Designing an antibody Fv against a phage protein

A surface crowded with charges of both signs is a difficult one to bind. Each charged group that a binder covers gives up water and needs a partner in return, and a side chain that attracts one residue may repel its neighbour. The target here, a phage protein, poses this problem across strands, helices and a loop rich in glutamate, arginine and lysine.

Target sequence: MGIGTDEWVEILTLDQLRYARDQMDKKIKTAEAQPKRCVWRVCRGGLAEENYREEDFEKAAEHLVRIFKEHFIEEAKAFVDHHYGTLRFEREIPHISVELATQFEYDNEWFPAET

Starting Fv: VH: EVKLHQSGAELVNPGASVKISCKAPGYKQVSYYLEWVKQRPGHGLEWIGEIVTGNGETNYNEKFKDKATFTADTSSNTAYMQLSSLTSDDSAVYYCAKHYFHYWGQGTTVTVSS VL: DIELTQSPSSMYASLGERVTITCKASQDIGKFLNWFQQKPGKSPKTLIYHADSLDDGVPSRFSGSGSGQDYSLIISSLEFEDMGIYYCLQKYRRPWTFGGGTKLELK

The predicted pose of the binder on its target:
Amino acid sequence: MGIGTDEWVEILTLDQLRYARDQMDKKIKTAEAQPKRCVWRVCRGGLAEENYREEDFEKAAEHLVRIFKEHFIEEAKAFVDHHYGTLRFEREIPHISVELATQFEYDNEWFPAET
Amino acid sequence: EVKLHQSGAELVNPGASVKISCKAPGYKQVSYYLEWVKQRPGHGLEWIGEIVTGNGETNYNEKFKDKATFTADTSSNTAYMQLSSLTSDDSAVYYCAKHYFHYWGQGTTVTVSS
Amino acid sequence: DIELTQSPSSMYASLGERVTITCKASQDIGKFLNWFQQKPGKSPKTLIYHADSLDDGVPSRFSGSGSGQDYSLIISSLEFEDMGIYYCLQKYRRPWTFGGGTKLELK
């Protein structure tokens, strides 16, 4: 995790840049062919409170229910009463969203090992 | 795994400040209410306030508004509470919690010496 | 601020006994009440949320009930590991407030 890509690009010859691009393209193509796994994101107000592994859907569902029971129902009722039966639900209603990830992304970006 | 780890015990002088940390696992792009709670022997539990870790919005208990300041660092998934102008009344165990108090940190003991 | 009054402040009970701890709110809090257990030297642990929902991993001998201003935590058959202090918390309106606690000791 040392030197950024921009620093290395400035010192490479054109032939080296083309080779690196071709190698990256090959790796990307191989990665895109891998089976993907689900990441369950438990969301409230346009933000994810937590990410859950594919096998942990029940934990994600319990988290969602907790958001509704702990907070959302009374705020939703108060908001609806104030706006006479209209509530904008697309971004403010708690929900679970799905992201698909390669195994590499899953292990290194979504659920990295703790050190 | 959802686990909160707090910084270690502090022994500090009256009038000083202390900054307590609360670190959560570094999962991608999460934001939530992180709660701070005070416990003094014989005084039970008091809610200090909360911060939304992703955007920095805060709600303070008015009792602690001039005592506590919350910050959060999303790059390290660490929230902070700074306590200022410490007195003996600030000697306590301080907890962080998240996901509607479903997960609690292990607590940080602050002792203000005389 | 919403005040929570717990009763009793402390009690002794025998193994296998049914234990009831109460929490009275100064106003209707719409079942936005949680129960916590704290063992000596440990952080609080959630038992019940939303008055009567059991949190993950909590033994089924724990239950909650109530509505409006009056709430109860019930341990159907007390076990040795249940010793500790029990707190209620209201999450109806900020600031969130805790009850004074109930210390439960074994005879």

All structures and binding effects described here, however plausible, are computed rather than measured. Numbering is sequential along each chain and follows no antibody scheme. Binder residues are marked heavy-chain or light-chain, and all others belong to the target. Each candidate is made from and compared with the reference, the best design so far, and its substitutions carry forward only if it becomes the new reference.

Candidate 1. In heavy-chain S31A/light-chain D56Y, the original serine touches target L47 and pairs backbones with A48, while the aspartate lies near the like-charged E62. Predicted binding is about the same. Alanine keeps both contacts, suggesting that the hydroxyl is dispensable. Tyrosine rests against E62, but light-chain F32 loses contact with E70 and H71.

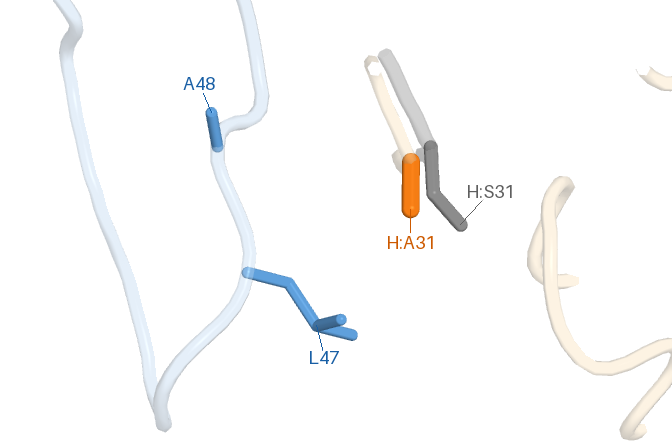
Heavy-chain S31A beside target L47 and A48, with the old side chain gray, the new one orange and target residues blue. These views use one predicted model apiece and draw its polar contacts as dashes; the text counts only contacts that most of the models share.

Candidate 2. Heavy-chain V30T/light-chain K91Y replaces a valine lying against target E49 and E50 and a lysine salt-bridged to E70. Predicted binding is weaker. No reliable pose emerges, so the loss of the charge pair is only a possible cause.

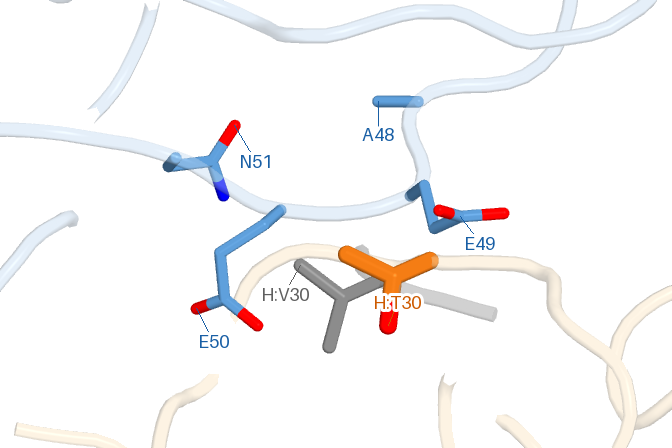
Heavy-chain V30T with target E49 and E50.

Candidate 3. The substitutions are heavy-chain Q29I/H99Y. The glutamine's backbone hydrogen-bonds to target R41, and the histidine contacts E49 and H63. The result is weaker predicted binding. Tyrosine adds hydrogen bonds to E50 and the E49 backbone, but isoleucine only grazes R41, and heavy-chain K28 loses its backbone bonds to R41 and N51. These losses in CDR-H1 may outweigh the gains.

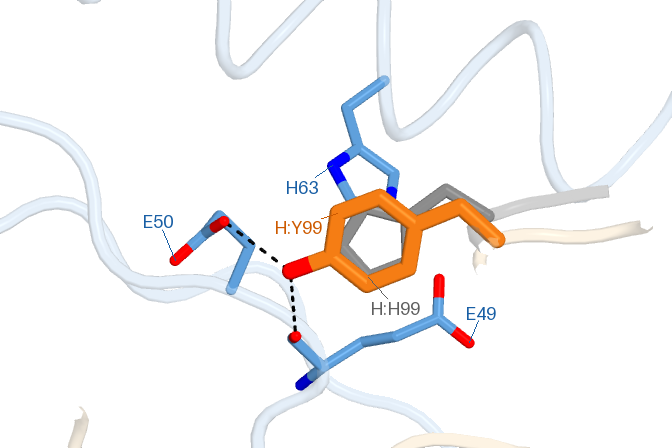
Heavy-chain H99Y with target E49, E50 and H63.

Candidate 4. Heavy-chain Y27R/V52I changes a CDR-H1 tyrosine resting on target E50 and F111 and a CDR-H2 valine that brushes L47. Predicted binding is stronger, and this candidate becomes the reference. Arginine keeps both contacts and adds a salt bridge to E50, its long stem and charged tip suiting an aromatic ring beside an acid. Isoleucine makes no lasting contact, so arginine is the likelier contributor, though neither is tested alone.

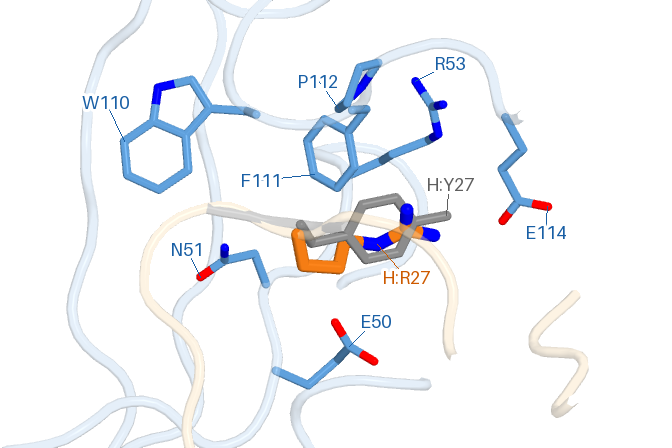
Heavy-chain Y27R with target E50, R53 and F111.

Candidate 5. Heavy-chain S31R/light-chain Y49K replaces the serine beside target L47 and A48 and a framework tyrosine lying against R66 and K69. Binding is predicted to be far weaker. There is no dependable pose, but lysine would bring positive charge toward two basic residues, and arginine might crowd the backbone pairing.

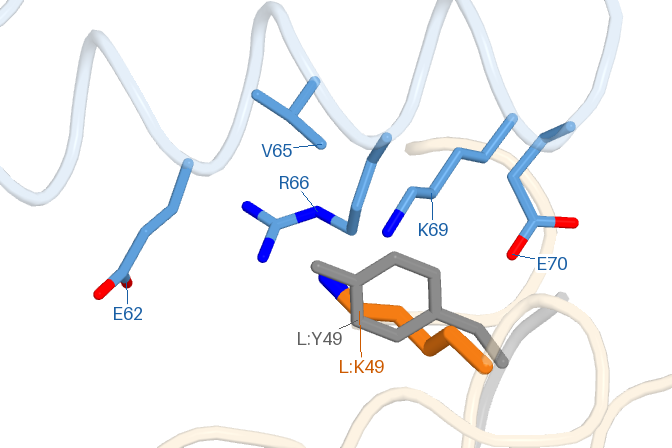
Light-chain Y49K laid onto the earlier design's pose, with target R66 and K69.

Candidate 6. Light-chain Y49W/D56S alters the same tyrosine on target R66 and K69, plus an aspartate in marginal contact with K59 and E62. Predicted binding is essentially unchanged, and the reference stays. Tryptophan keeps the tyrosine's contacts and also reaches E62 and V65, while serine skims E62. A larger ring appears to be tolerated without clear benefit.

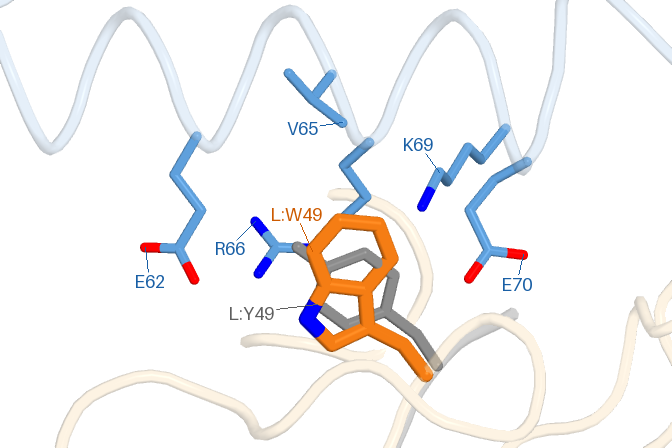
Light-chain Y49W with target E62, V65, R66 and K69.

Candidate 7. In heavy-chain R27Y/E57K, the outgoing arginine bridges to target E50 and touches F111, and the CDR-H2 glutamate has no regular partner. This pair gives far weaker predicted binding. No trustworthy pose is available to explain it. Removing the salt bridge plausibly costs something, but the charge reversal may matter too.

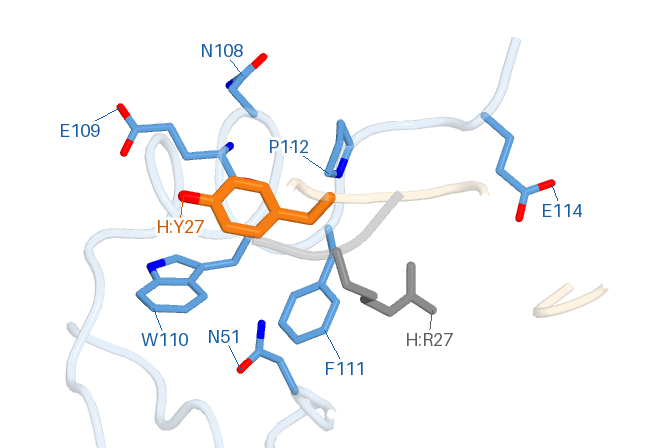
Heavy-chain R27Y with target E109, F111 and P112.

Candidate 8. Heavy-chain G26T/light-chain F32S exchanges a glycine that scarcely reaches target W110 and P112 and a phenylalanine lying on K69 and E70. Predicted binding strengthens, making this the reference. Threonine sits against P112 and hydrogen-bonds to E114 through its backbone, serine only brushes E74, and heavy-chain Y100 gains contact with R66. A better hold on the target's terminal loop may help, as may removing a nonpolar ring from charged surroundings.

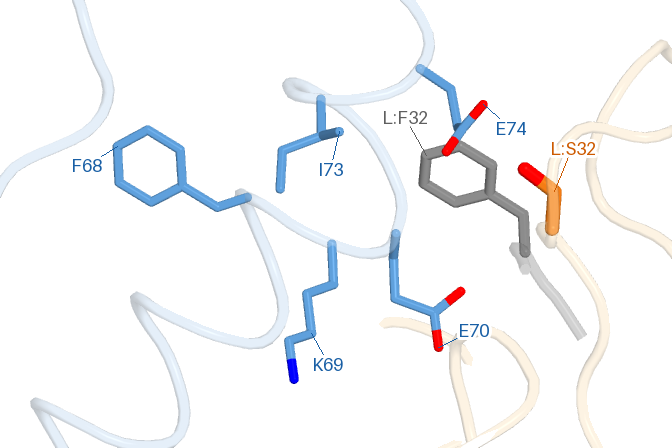
Light-chain F32S with target K69, E70 and E74.

Candidate 9. The pair is heavy-chain Y100E/light-chain G30H. The CDR-H3 tyrosine hydrogen-bonds to target R44 and E49 and nestles against R66, I67, E70 and H71, while the glycine has no stable contact. Predicted binding comes out weaker. Glutamate bridges to R44 and bonds to H71 but lies near E49 and E70, where repulsion probably offsets those gains. Histidine touches E74, and heavy-chain R27 loses its bridge to E50.

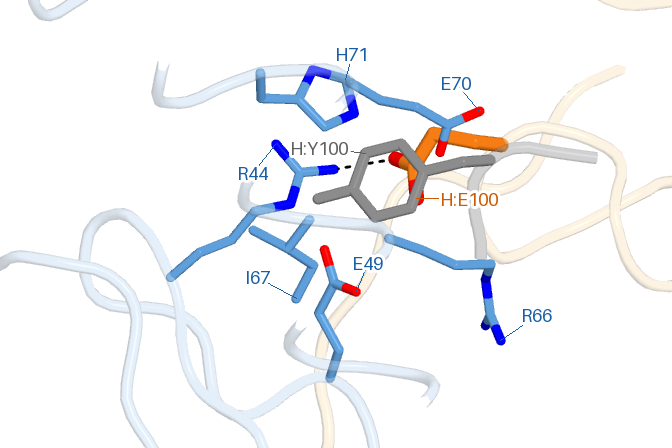
Heavy-chain Y100E with target R44, E49, E70 and H71.

Candidate 10. Heavy-chain R27Y/Y33D replaces the arginine paired with target E50 and a tyrosine leaning on R44. Binding is predicted to weaken. Aspartate forms a salt bridge with R44, but the new tyrosine lies on E109 and P112 instead of E50. Heavy-chain T26 loses P112, and heavy-chain K28 loses its backbone bonds to R41 and N51. One new charge pair apparently cannot make up for a loosened CDR-H1.

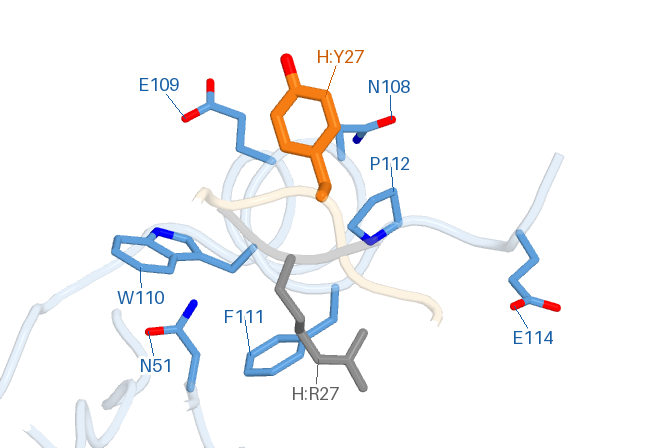
Heavy-chain R27Y with target N51, E109 and P112.

Candidate 11. Heavy-chain V30W/light-chain Y49Q changes the valine on target E49 and E50 and the tyrosine on R66 and K69. Predicted binding is much weaker. The pose shifts: tryptophan meets L47, glutamine finds no steady partner, and heavy-chain R27 loses its bridge to E50. The indole may be too large for the valine's space, while glutamine lacks a ring to lay against the helix.

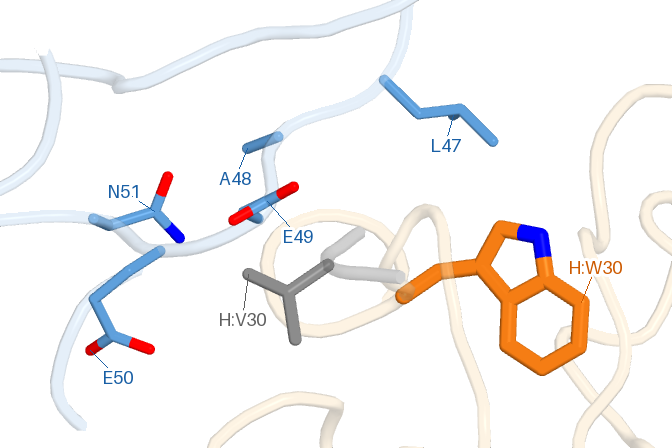
Heavy-chain V30W with target L47, E49 and E50.

Candidate 12. In light-chain G30D/Y49I, the glycine has no consistent contact and the tyrosine covers target R66 and K69. Weaker predicted binding follows. Isoleucine keeps those contacts and adds E70, but aspartate sits near the acidic E74. Heavy-chain R27 loses its E50 bridge and heavy-chain K28 its R41 bond, so both repulsion and a disturbed CDR-H1 may contribute.

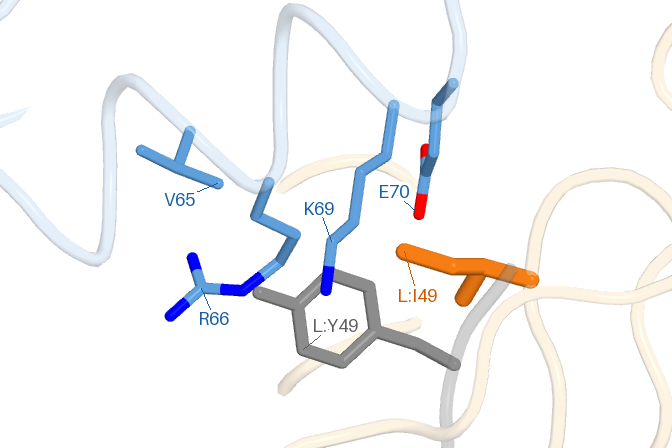
Light-chain Y49I with target R66, K69 and E70.

Candidate 13. Light-chain G30T/D56G replaces that same uncontacted glycine and the aspartate near target E62. Predicted binding is weaker. Threonine hardly reaches E74, the new glycine hardly reaches E62, and heavy-chain K28 loses its bond to R41. The local contacts do not explain the result, since a repulsion has been removed.

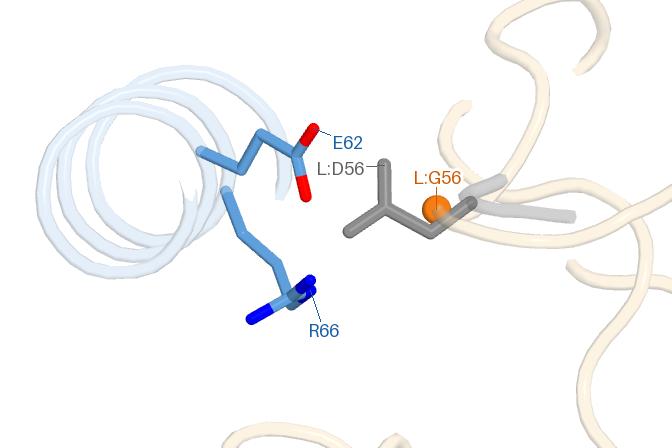
Light-chain D56G with target E62 and R66.

Candidate 14. Heavy-chain Y33W/light-chain G30P alters the tyrosine against target R44 and the CDR-L1 glycine, which has no steady partner. This candidate's predicted binding is far weaker. Neither new residue holds a contact, and the bond from heavy-chain K28 to R41 disappears. Extra bulk or proline's rigid backbone could distort the loops, but the contacts hardly account for so large a drop.

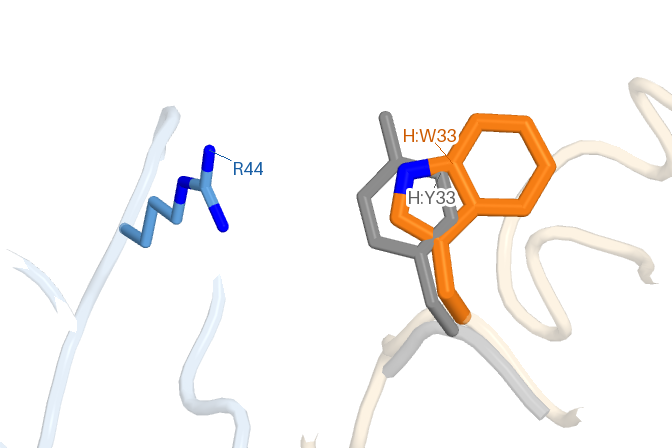
Heavy-chain Y33W with target R44.

Candidate 15. In heavy-chain Q29D/light-chain N34Y, the glutamine's backbone bonds to target R41 and the asparagine hydrogen-bonds to E70. Predicted binding is stronger, and the candidate becomes the reference. Both bonds persist, and tyrosine also lies against E70. That added surface may help, as may a negative charge near R41, although no salt bridge appears there.

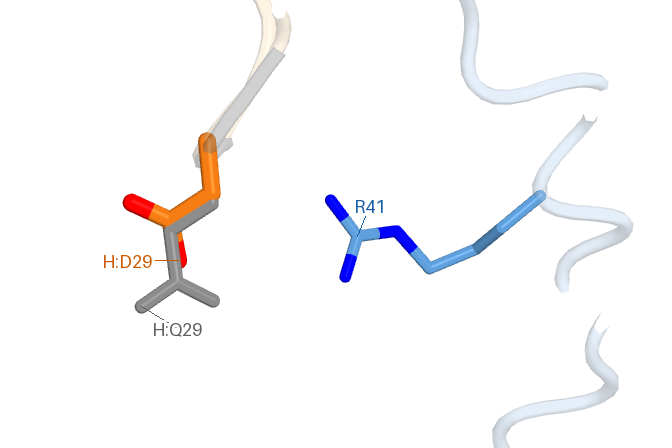
Heavy-chain Q29D with target R41.

Candidate 15 is the best design overall, carrying heavy-chain G26T/Y27R/Q29D/V52I and light-chain F32S/N34Y. Its predicted binding is far stronger than that of the starting Fv, and its interface is modelled with confidence.

Final Fv: VH: EVKLHQSGAELVNPGASVKISCKAPTRKDVSYYLEWVKQRPGHGLEWIGEIITGNGETNYNEKFKDKATFTADTSSNTAYMQLSSLTSDDSAVYYCAKHYFHYWGQGTTVTVSS VL: DIELTQSPSSMYASLGERVTITCKASQDIGKSLYWFQQKPGKSPKTLIYHADSLDDGVPSRFSGSGSGQDYSLIISSLEFEDMGIYYCLQKYRRPWTFGGGTKLELK

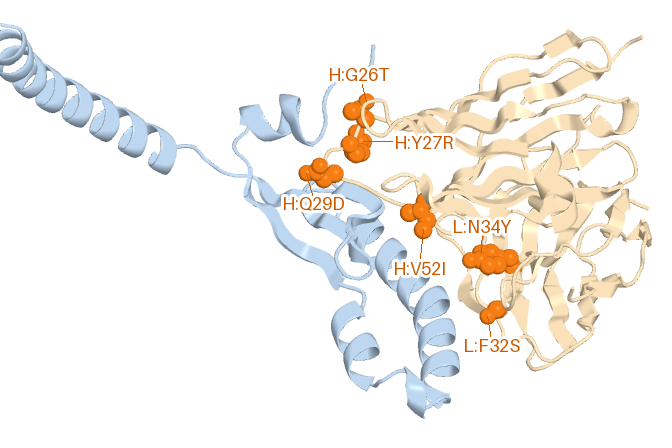
The whole final complex, with the target pale blue, the binder pale orange and side chains that differ from the start as orange spheres.

What does this target want? Because substitutions come in pairs, preferences at single positions remain inferences. Along the target's strands and terminal loop, the predictions favor a well-seated CDR-H1. That means threonine at heavy-chain 26 against P112, arginine at heavy-chain 27 pairing with E50, aspartate at heavy-chain 29 near R41, a compact valine at heavy-chain 30 and a small residue at heavy-chain 31. Heavy-chain K28 bridges to E109 and bonds through its backbone to R41 and N51. In CDR-H3, heavy-chain K98 also pairs with E50, and heavy-chain Y100 spans strand and helix with an uncharged, hydrogen-bonding ring.

Along the helix, the predictions favor an aromatic residue at light-chain 49 over R66 and K69, tyrosine at light-chain 34 against E70, and the retained salt bridge from light-chain D55 to R66. They disfavor bulk at heavy-chain 30 or 31, an acid at heavy-chain 100, and replacement of heavy-chain Y33, light-chain G30 or light-chain K91. Above all, they disfavor gaining a local contact at the expense of the CDR-H1 backbone bonds, whose loss repeatedly accompanies weaker predicted binding.